# Substitutions in an antibody Fv against YciF

The starting design is an antibody Fv that sits across a mostly helical face of YciF, a protein from Verrucomicrobiota. Nothing here is measured in a lab: every structure is predicted, and every effect is judged from the modelled interface.

Target: MKLDTLQKLYTEELRDLYNAENQLLKALPKMAKAASSEELKNAFEKHLEQTKGHVERLEQVFEELGETRRVRHAVL

Starting design: VH: EVQLQESGPGLVKPGGSLSLSCAASGFTFSDYWMSWVRQTPERGLEWVAYIKPDGTVNYAPSTVKGRFTVSRDNAKNTLYLQMNSLTSEDTAVYYCAAIEVLSVVGRSYWGQGTLVTVSS VL: DIQMTQSPASLSASVGDRVTITCRASENSNSIVAWYQQKPGKSPKLLVYNDDELKEGVPSRFSGSGSGTDFSLTISSLQPEDFATYYCQHGLMRPQTFGSGTKLEIK

A model of the two together, with the target as the first chain:
């Protein structure tokens, strides 16, 4: 496999991860609102803050690579 | 009651420096991301930076990076903005804010804003 | 960086009108958008967060919608107190970008 082909595959995997993390970002507030206990609500809120950190780091990686953060998948 | 209060207005000559502070009360300051946002009639709202609870800062594009430094003192519930090498382009109302576009309840706390004027 | 193109820049409307303000992200990065109302001399007030979640206490005539790159704020029946400037904001961590604003004026 050529180096530039491997780099393109790696970049596509990062975009897929970025998409998955952003979908989780959108879900976690809803899960926290639906939580039946304060402990579970707090766990979802903590998870939300961790996921924000993941997204922030991925955005830095895209900037370092000179790549777009665009979603490759059709918006559903 | 949540309150964010920026330090009073400032007038400074081009090339000068100015420090702003923001006192926070009515919420657990140390748990939240804090932001500086500035505004002019011509440019509207412009994000300056955010700072995380651990002190990590992200700055808006290079027009402010390197000239501005954001810090926080979680023990004093205080957010800071140090502005150096100021130009007339930095004239604006500066807001201290705790804003969450993505969140459970849509937290949006804003100070009243403080005017910074850079003029000879 | 993601740019948020807000339109229109200004809008004249009558009480009772349905109005729609739009924001477009420069690329599809699963943007999450908030909408703010600002009256002269006041701080911005959050109306909508998470694209379409209405902030508690905001009248139900306001609604947010959209996904991907295209987002809108709709006021279904304009009231006198709704004449203000409206801003969208991109809600991901970096960059946090505001739209240029839409000034809504009485006709």
């Amino acid at each position: 496999m050529k180096l530039d082909t491997l780099q393109k595959l790696y970049t596509e995997e990062l975009r897929d991860l970025y998409n998955a993390e952003n979908q989780l970002l959108k879900a976690l507030p809803k899960m926290a609102k639906a939580a039946s206990s304060e402990e579970l609500k707090n766990a979802f809120e903590k998870h939300l803050e961790q996921t924000k950190g993941h997204v922030e780091r991925l955005e830095q990686v895209f900037e370092e690579l000179g790549e777009t953060r665009r979603v490759r998948h059709a918006v559903l | 009651e949540v309150q964010l209060q920026e330090s009073g207005p400032g007038l400074v000559k081009p090339g000068g420096s100015l420090s702003l502070s923001c006192a926070a009360s009515g919420f657990t300051f140390s748990d939240y991301w804090m932001s500086w946002v500035r505004q002019t009639p011509e440019r509207g709202l412009e994000w300056v930076a955010y700072i995380k609870p651990d002190g990590t800062v992200n700055y808006a594009p290079s027009t402010v990076k390197g000239r501005f430094t954001v810090s926080r003192d979680n023990a004093k519930n205080t957010l800071y903005l140090q502005m150096n090498s100021l130009t007339s382009e930095d004239t604006a109302v500066y807001y201290c804010a705790a804003i969450e576009v993505l969140s459970v309840v849509g937290r949006s706390y804003w100070g009243q804003g403080t005017l910074v004027t850079v003029s000879s | 960086d993601i740019q948020m193109t807000q339109s229109p820049a200004s809008l004249s409307a009558s009480v009772g009108d349905r109005v729609t303000i739009t924001c477009r992200a420069s690329e599809n990065s699963n943007s999450i958008v908030a909408w703010y109302q600002q009256k002269p001399g006041k701080s911005p007030k959050l109306l909508v967060y998470n694209d379409d979640e209405l902030k508690e206490g905001v009248p139900s005539r306001f609604s947010g919608s959209g996904s991907g790159t295209d987002f809108s704020l709709t006021i279904s029946s304009l009231q006198p107190e709704d004449f203000a400037t409206y801003y969208c904001q991109h809600g991901l961590m970096r960059p946090q970008t505001f739209g240029s604003g839409t000034k809504l004026e009485i006709k």

Numbering runs sequentially along each chain. Binder residues are marked heavy or light, and unmarked residues are the target's.

Heavy Y50, heavy K52 and heavy N58 converge on E56, while heavy L102 and heavy V104 rest against L25 and P29. Light D51 pairs with K26, light E53 with K33, and light R94 with E63. Each step alters the parent sequence, meaning the best design so far.

## Heavy K52N + heavy N58Y + light P95E

Q: What comes of trading a CDR-H2 charge for neutral groups and adding an acid to CDR-L3?

A: Predicted binding is about the same, so the parent sequence stays. Heavy N52 replaces the E56 salt bridge with a hydrogen bond, and heavy Y58 bonds to E56 and Q60. Heavy Y50 lets go of E56, so gains and losses may cancel.

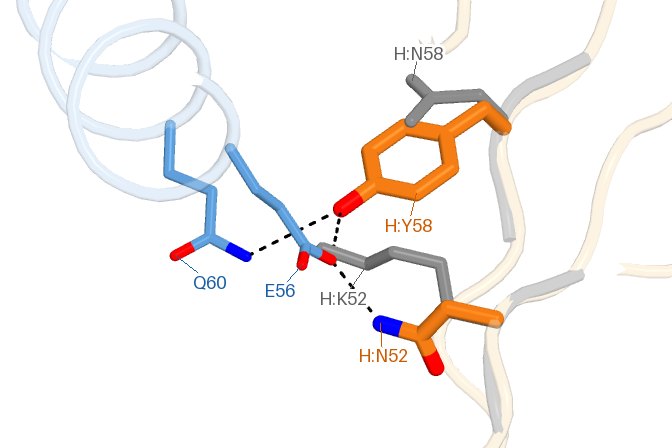
Heavy N58Y + heavy K52N near E56 and Q60, with the old binder overlaid on the new pose, old side chains gray, new ones orange and target residues blue. Each close-up shows one of several predicted models, with close polar atoms joined by dashes; a bond that most other predictions lack is treated as absent in the text.

## Light S29D + light L92T + light P95Y

Q: How do an acid in CDR-L1 and two hydroxyls in CDR-L3 fare?

A: The calculation favors them, and this becomes the parent sequence. Light D29 forms a salt bridge with R69, which serine only leaned on. Light T92 hydrogen-bonds to E59, which leucine merely grazed. Either pairing could explain the gain, while light Y95 hardly reaches the target.

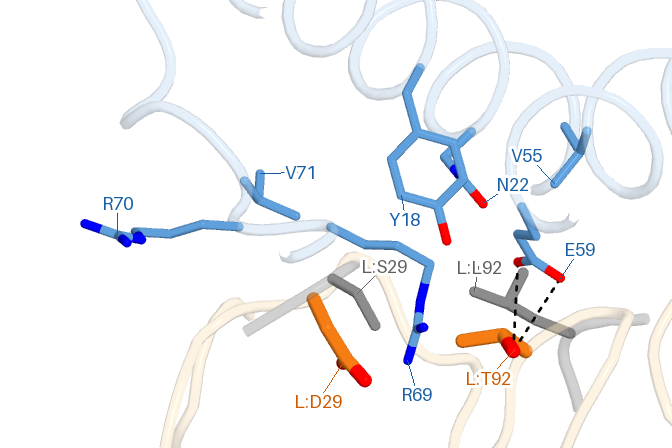
Light S29D + light L92T near Y18, E59 and R69.

## Heavy S103T + light D29W + light T92H

Q: What about larger side chains in CDR-H3, CDR-L1 and CDR-L3?

A: The variant is less likely to bind, by the model. Light W29 keeps the backbone bond to Y18 but gives up the R69 salt bridge, a plausible cost. Light H92 still bonds to E59, and heavy T103 makes no lasting contact.

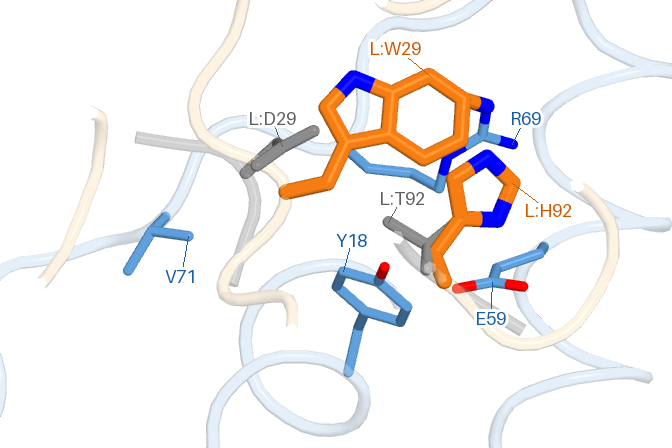
Light D29W + light T92H near Y18, E59 and R69.

## Light D51L

Q: What happens when leucine replaces this CDR-L2 aspartate?

A: The substitution is predicted to diminish binding. The aspartate pairs with K26, which leucine cannot do, and the model no longer places the binder reliably.

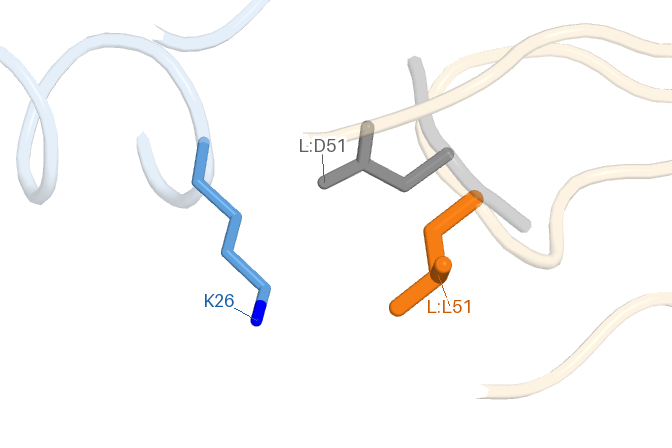
Light D51L beside K26.

## Heavy L102I + light I32R + light D51Y

Q: How does a CDR-H3 isoleucine fare alongside arginine in CDR-L1 and tyrosine in CDR-L2?

A: The calculation strongly disfavors the set and settles on no clear pose. In the parent sequence, heavy L102 lies against L25 and both light positions meet K26. Removing an acid and adding a positive charge beside that lysine probably hurts.

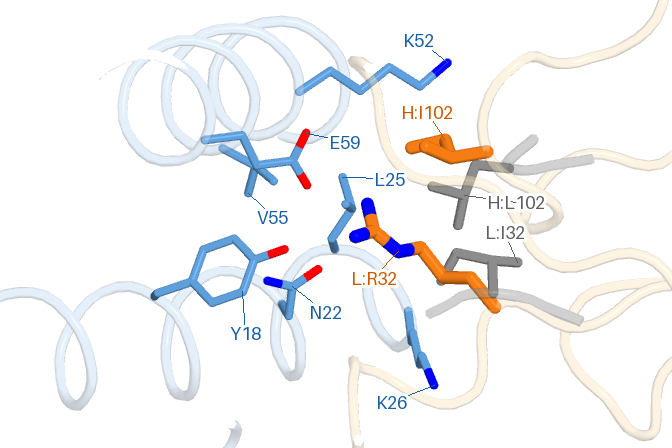
Heavy L102I + light I32R, overlaid on the earlier pose near L25, K26 and K52.

## Heavy S103V + light I32E + light Y95E

Q: What if CDR-L1 and CDR-L3 gain glutamates, and CDR-H3 a valine?

A: Binding is far less likely, by the model, and the pose is uncertain. Of the replaced residues, only light I32 makes a firm contact, against K26. Both charged replacements there fare badly, suggesting a preference for nonpolar packing, though neither is tested alone.

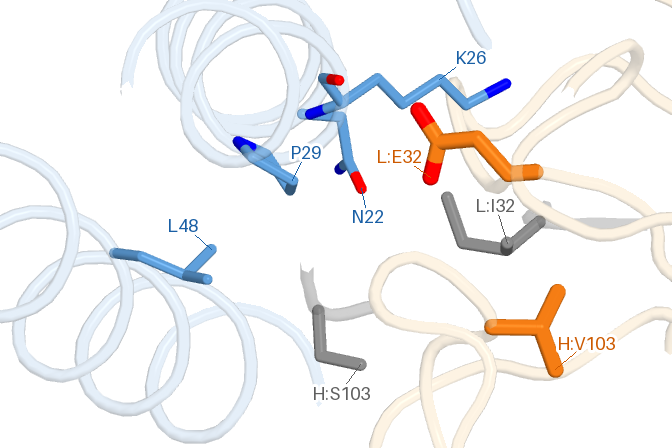
Light I32E + heavy S103V, overlaid on the earlier pose near K26 and P29.

## Light D51A

Q: What does a small, neutral side chain do at this CDR-L2 position?

A: It is predicted to diminish binding sharply, leaving no dependable pose. Alanine and leucine differ in size but both remove the K26 salt bridge, so the missing carboxylate is the likely cause.

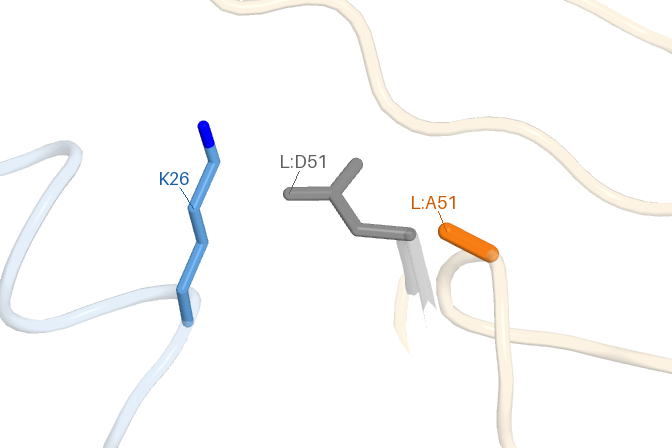
Light D51A beside K26.

## Light D51I + light D52G + light E53V

Q: What follows from neutralizing three consecutive CDR-L2 acids?

A: The variant is heavily disfavored by the calculation and cannot be placed with confidence. The acids pair with K26, K30 and K33 respectively, so this lysine-rich stretch of helix appears to need opposing charge.

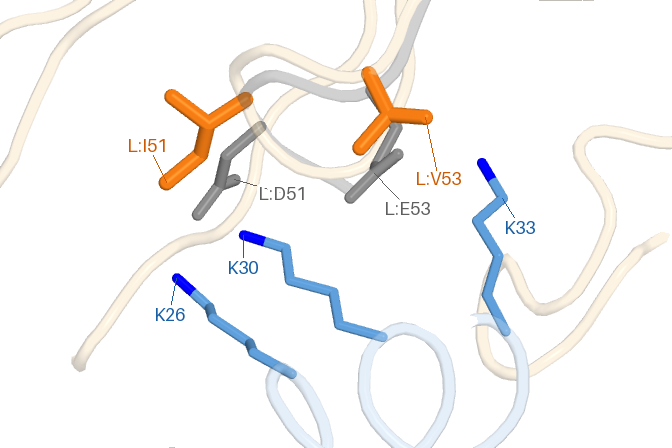
Light E53V + light D51I, overlaid on the earlier pose near K26, K30 and K33.

## Light R94W

Q: How does tryptophan compare with arginine in CDR-L3?

A: By the model, it makes binding less likely. The ring still lies against E59 and E63, but the E63 salt bridge and the contacts with E56 and Q60 go. Light D29 also loses its bridge to R69. Bulk seems a poor substitute for positive charge on this acidic patch.

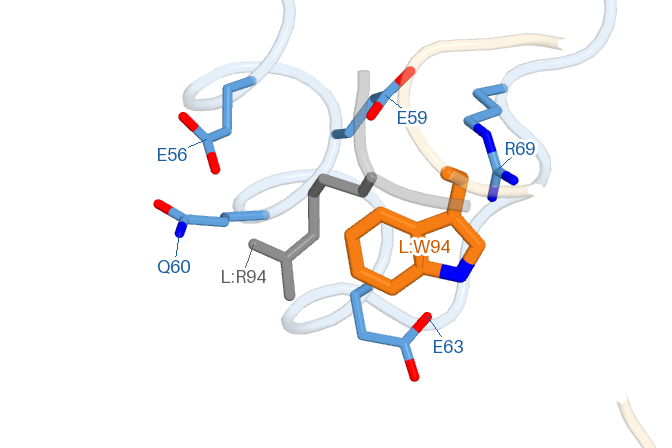
Light R94W among E56, E59, Q60 and E63.

## Heavy K52R + light N30S + light Y95D

Q: What about a different base in CDR-H2, a shorter CDR-L1 side chain and a CDR-L3 acid?

A: The calculation disfavors them. Heavy R52 keeps the E56 salt bridge and light D95 gains one with R69, but light S30 loses touch with V71, and heavy L102 loses its backbone bond to K52. These losses may outweigh the added charge pair.

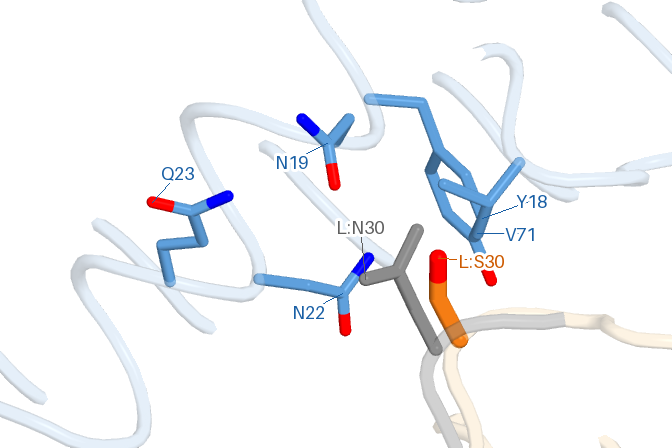
Light N30S near N19, N22 and V71.

## Light N50E + light D52Y + light M93E

Q: What if an acid shifts within CDR-L2 and another enters CDR-L3?

A: Predicted binding falls steeply, with no reliable pose. The set removes light D52's bridge to K30 and replaces light N50, which bonds to the K26 backbone. Light M93 nestles among L25, K52, V55 and E56, where glutamate could be partly buried beside another acid.

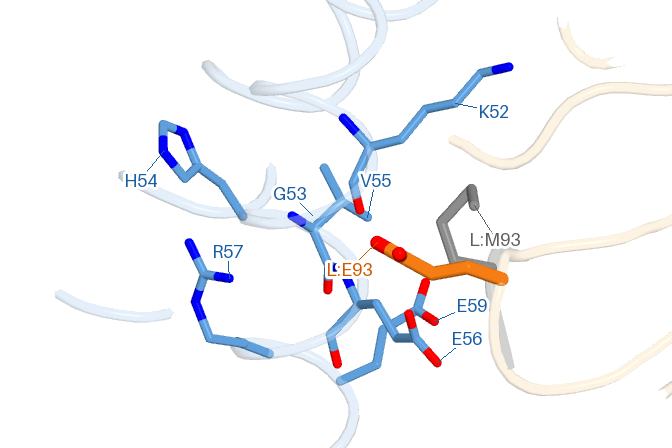
Light M93E, overlaid on the earlier pose near K52, V55 and E56.

## Light D52Q + light M93H + light R94Q

Q: How do polar, largely neutral residues fare in CDR-L2 and CDR-L3?

A: The model finds this variant much less likely to bind and leaves its placement unresolved. Glutamines cannot keep the salt bridges to K30 and E63, and histidine may fit poorly against V55. The three effects cannot be separated.

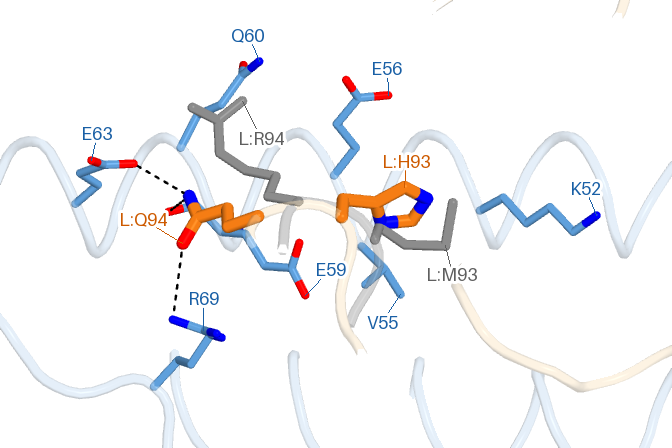
Light M93H + light R94Q near V55, E56, E59 and E63.

## Heavy Y50L + light N50T + light M93H

Q: What if that histidine comes with substitutions in CDR-H2 and CDR-L2?

A: The combination is strongly disfavored by the calculation, again without a trustworthy pose. Heavy Y50 only brushes E56 in the parent sequence, so the likelier causes are losing light M93's packing or light N50's bond to K26.

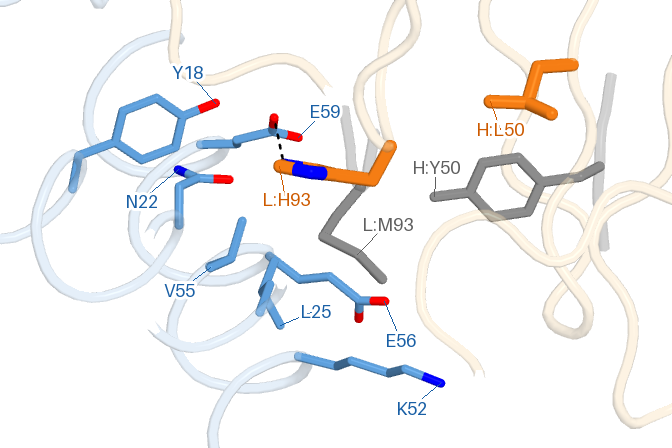
Light M93H + heavy Y50L near L25, K52, V55 and E56.

## Heavy N58I

Q: What does a nonpolar side chain do at this CDR-H2 position?

A: It is predicted to boost binding and joins the parent sequence. Both asparagine and isoleucine only skim E56, so the contacts do not explain the gain.

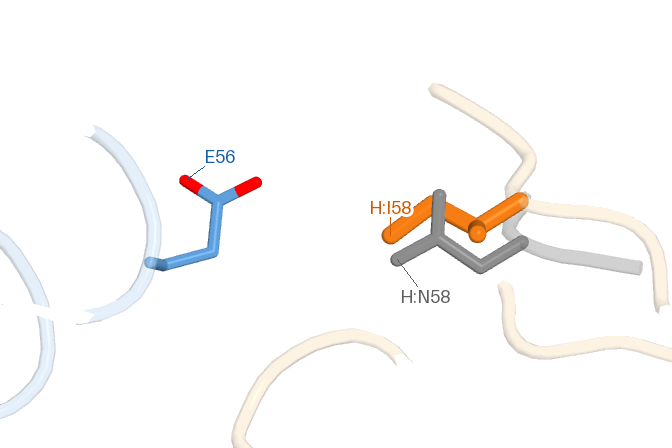
Heavy N58I beside E56.

## Heavy E100D + heavy S103I + light T92L

Q: What comes of altering CDR-H3 while restoring the CDR-L3 leucine?

A: Binding becomes far less likely, by the model. Heavy D100 gains a salt bridge with K52, but heavy L102 loses its backbone bond there, and heavy I103 finds no steady partner. Light L92 cannot keep threonine's hydrogen bond to E59, which may contribute.

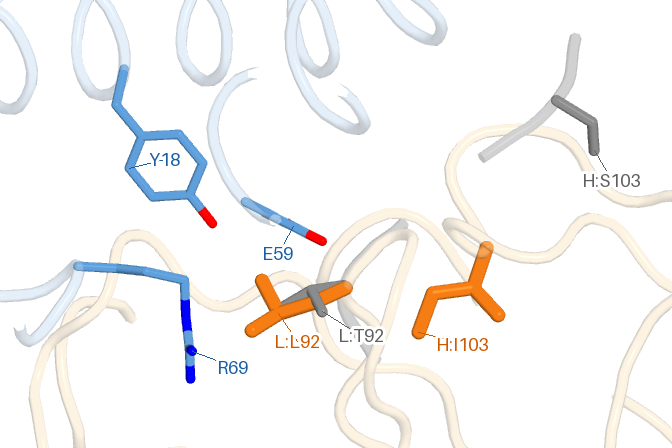
Light T92L + heavy S103I, with Y18, E59 and R69.

## Heavy P53K + heavy S103I + heavy S108D

Q: What if that isoleucine comes with a CDR-H2 lysine and a CDR-H3 aspartate?

A: Favored by the calculation, this set becomes the parent sequence. Heavy K53 forms a salt bridge with E49, where proline had no steady contact. Heavy I103 takes over the backbone bond to K52 from heavy L102, and heavy V101 meets E45. Heavy D108 stays off the target. Since heavy S103I also appears in a disfavored set, it cannot be credited alone.

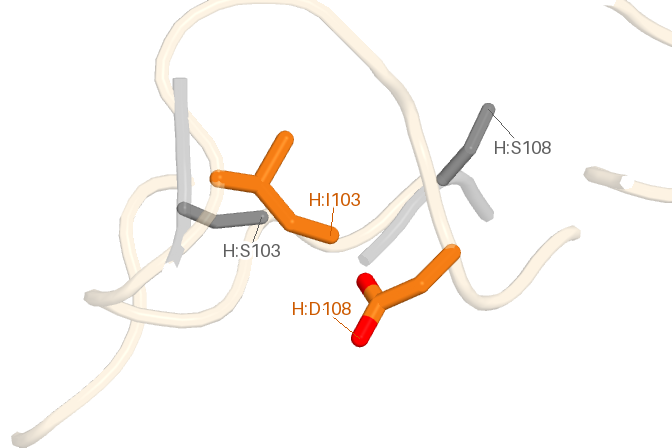
Heavy S103I + heavy S108D, with no target residue close enough to draw.

## Heavy I58F + heavy I103E + light D29T

Q: How do a CDR-H2 ring, a CDR-H3 acid and a CDR-L1 threonine fare?

A: They are predicted to diminish binding. Heavy F58 still rests on E56, and light T29 lies against R69, which the aspartate no longer bridges in this parent sequence. Heavy E103 loses the backbone bond to K52 and heavy K53 loses its E49 bridge, possibly explaining the decline.

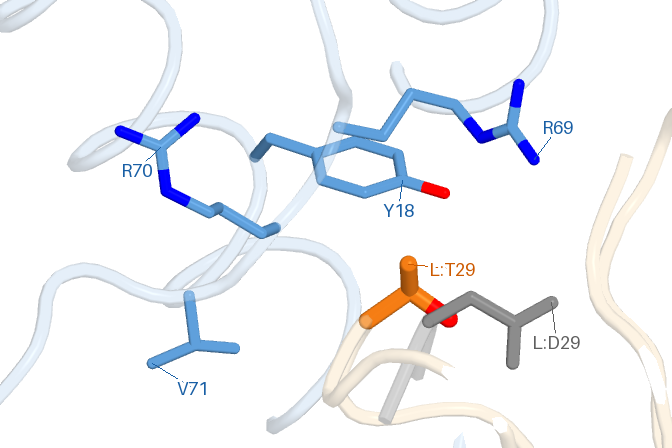
Light D29T near Y18, R69, R70 and V71.

## The final design and what the predictions favor

The best design carries heavy P53K + heavy N58I + heavy S103I + heavy S108D + light S29D + light L92T + light P95Y. By the model, it is far more likely to bind than the start, although its interface is only moderately confident.

Final design: VH: EVQLQESGPGLVKPGGSLSLSCAASGFTFSDYWMSWVRQTPERGLEWVAYIKKDGTVIYAPSTVKGRFTVSRDNAKNTLYLQMNSLTSEDTAVYYCAAIEVLIVVGRDYWGQGTLVTVSS VL: DIQMTQSPASLSASVGDRVTITCRASENDNSIVAWYQQKPGKSPKLLVYNDDELKEGVPSRFSGSGSGTDFSLTISSLQPEDFATYYCQHGTMRYQTFGSGTKLEIK

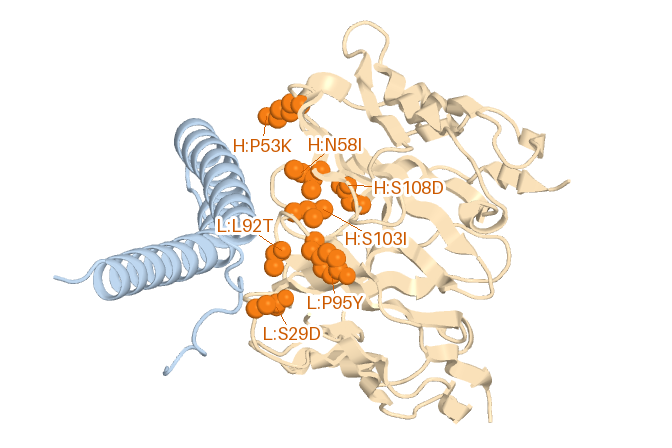
The final complex, with the target pale blue, the binder pale orange and side chains that differ from the start as orange spheres.

The predictions favor matching each charged patch on the target. Acids at light 51 to 53 suit the K26, K30 and K33 stretch. Light D51 has the most direct support, although its salt bridge is not among the final contacts. Basic residues suit the acidic side, with light R94 facing E56 and E63, and heavy K53 facing E49.

Between these patches, the favored designs keep nonpolar light I32 against L25 and K26, light M93 against V55, and a hydrogen bond from light T92 to E59. They also place isoleucine at heavy 58 and bond the CDR-H3 backbone to K52.

The predictions argue against making light D51 nonpolar or replacing light R94 with tryptophan. Less directly, since the evidence comes from combined substitutions, they discourage charge at light 32 and polar residues at light 93. A new salt bridge does not guarantee a predicted gain when existing packing or hydrogen bonds are lost.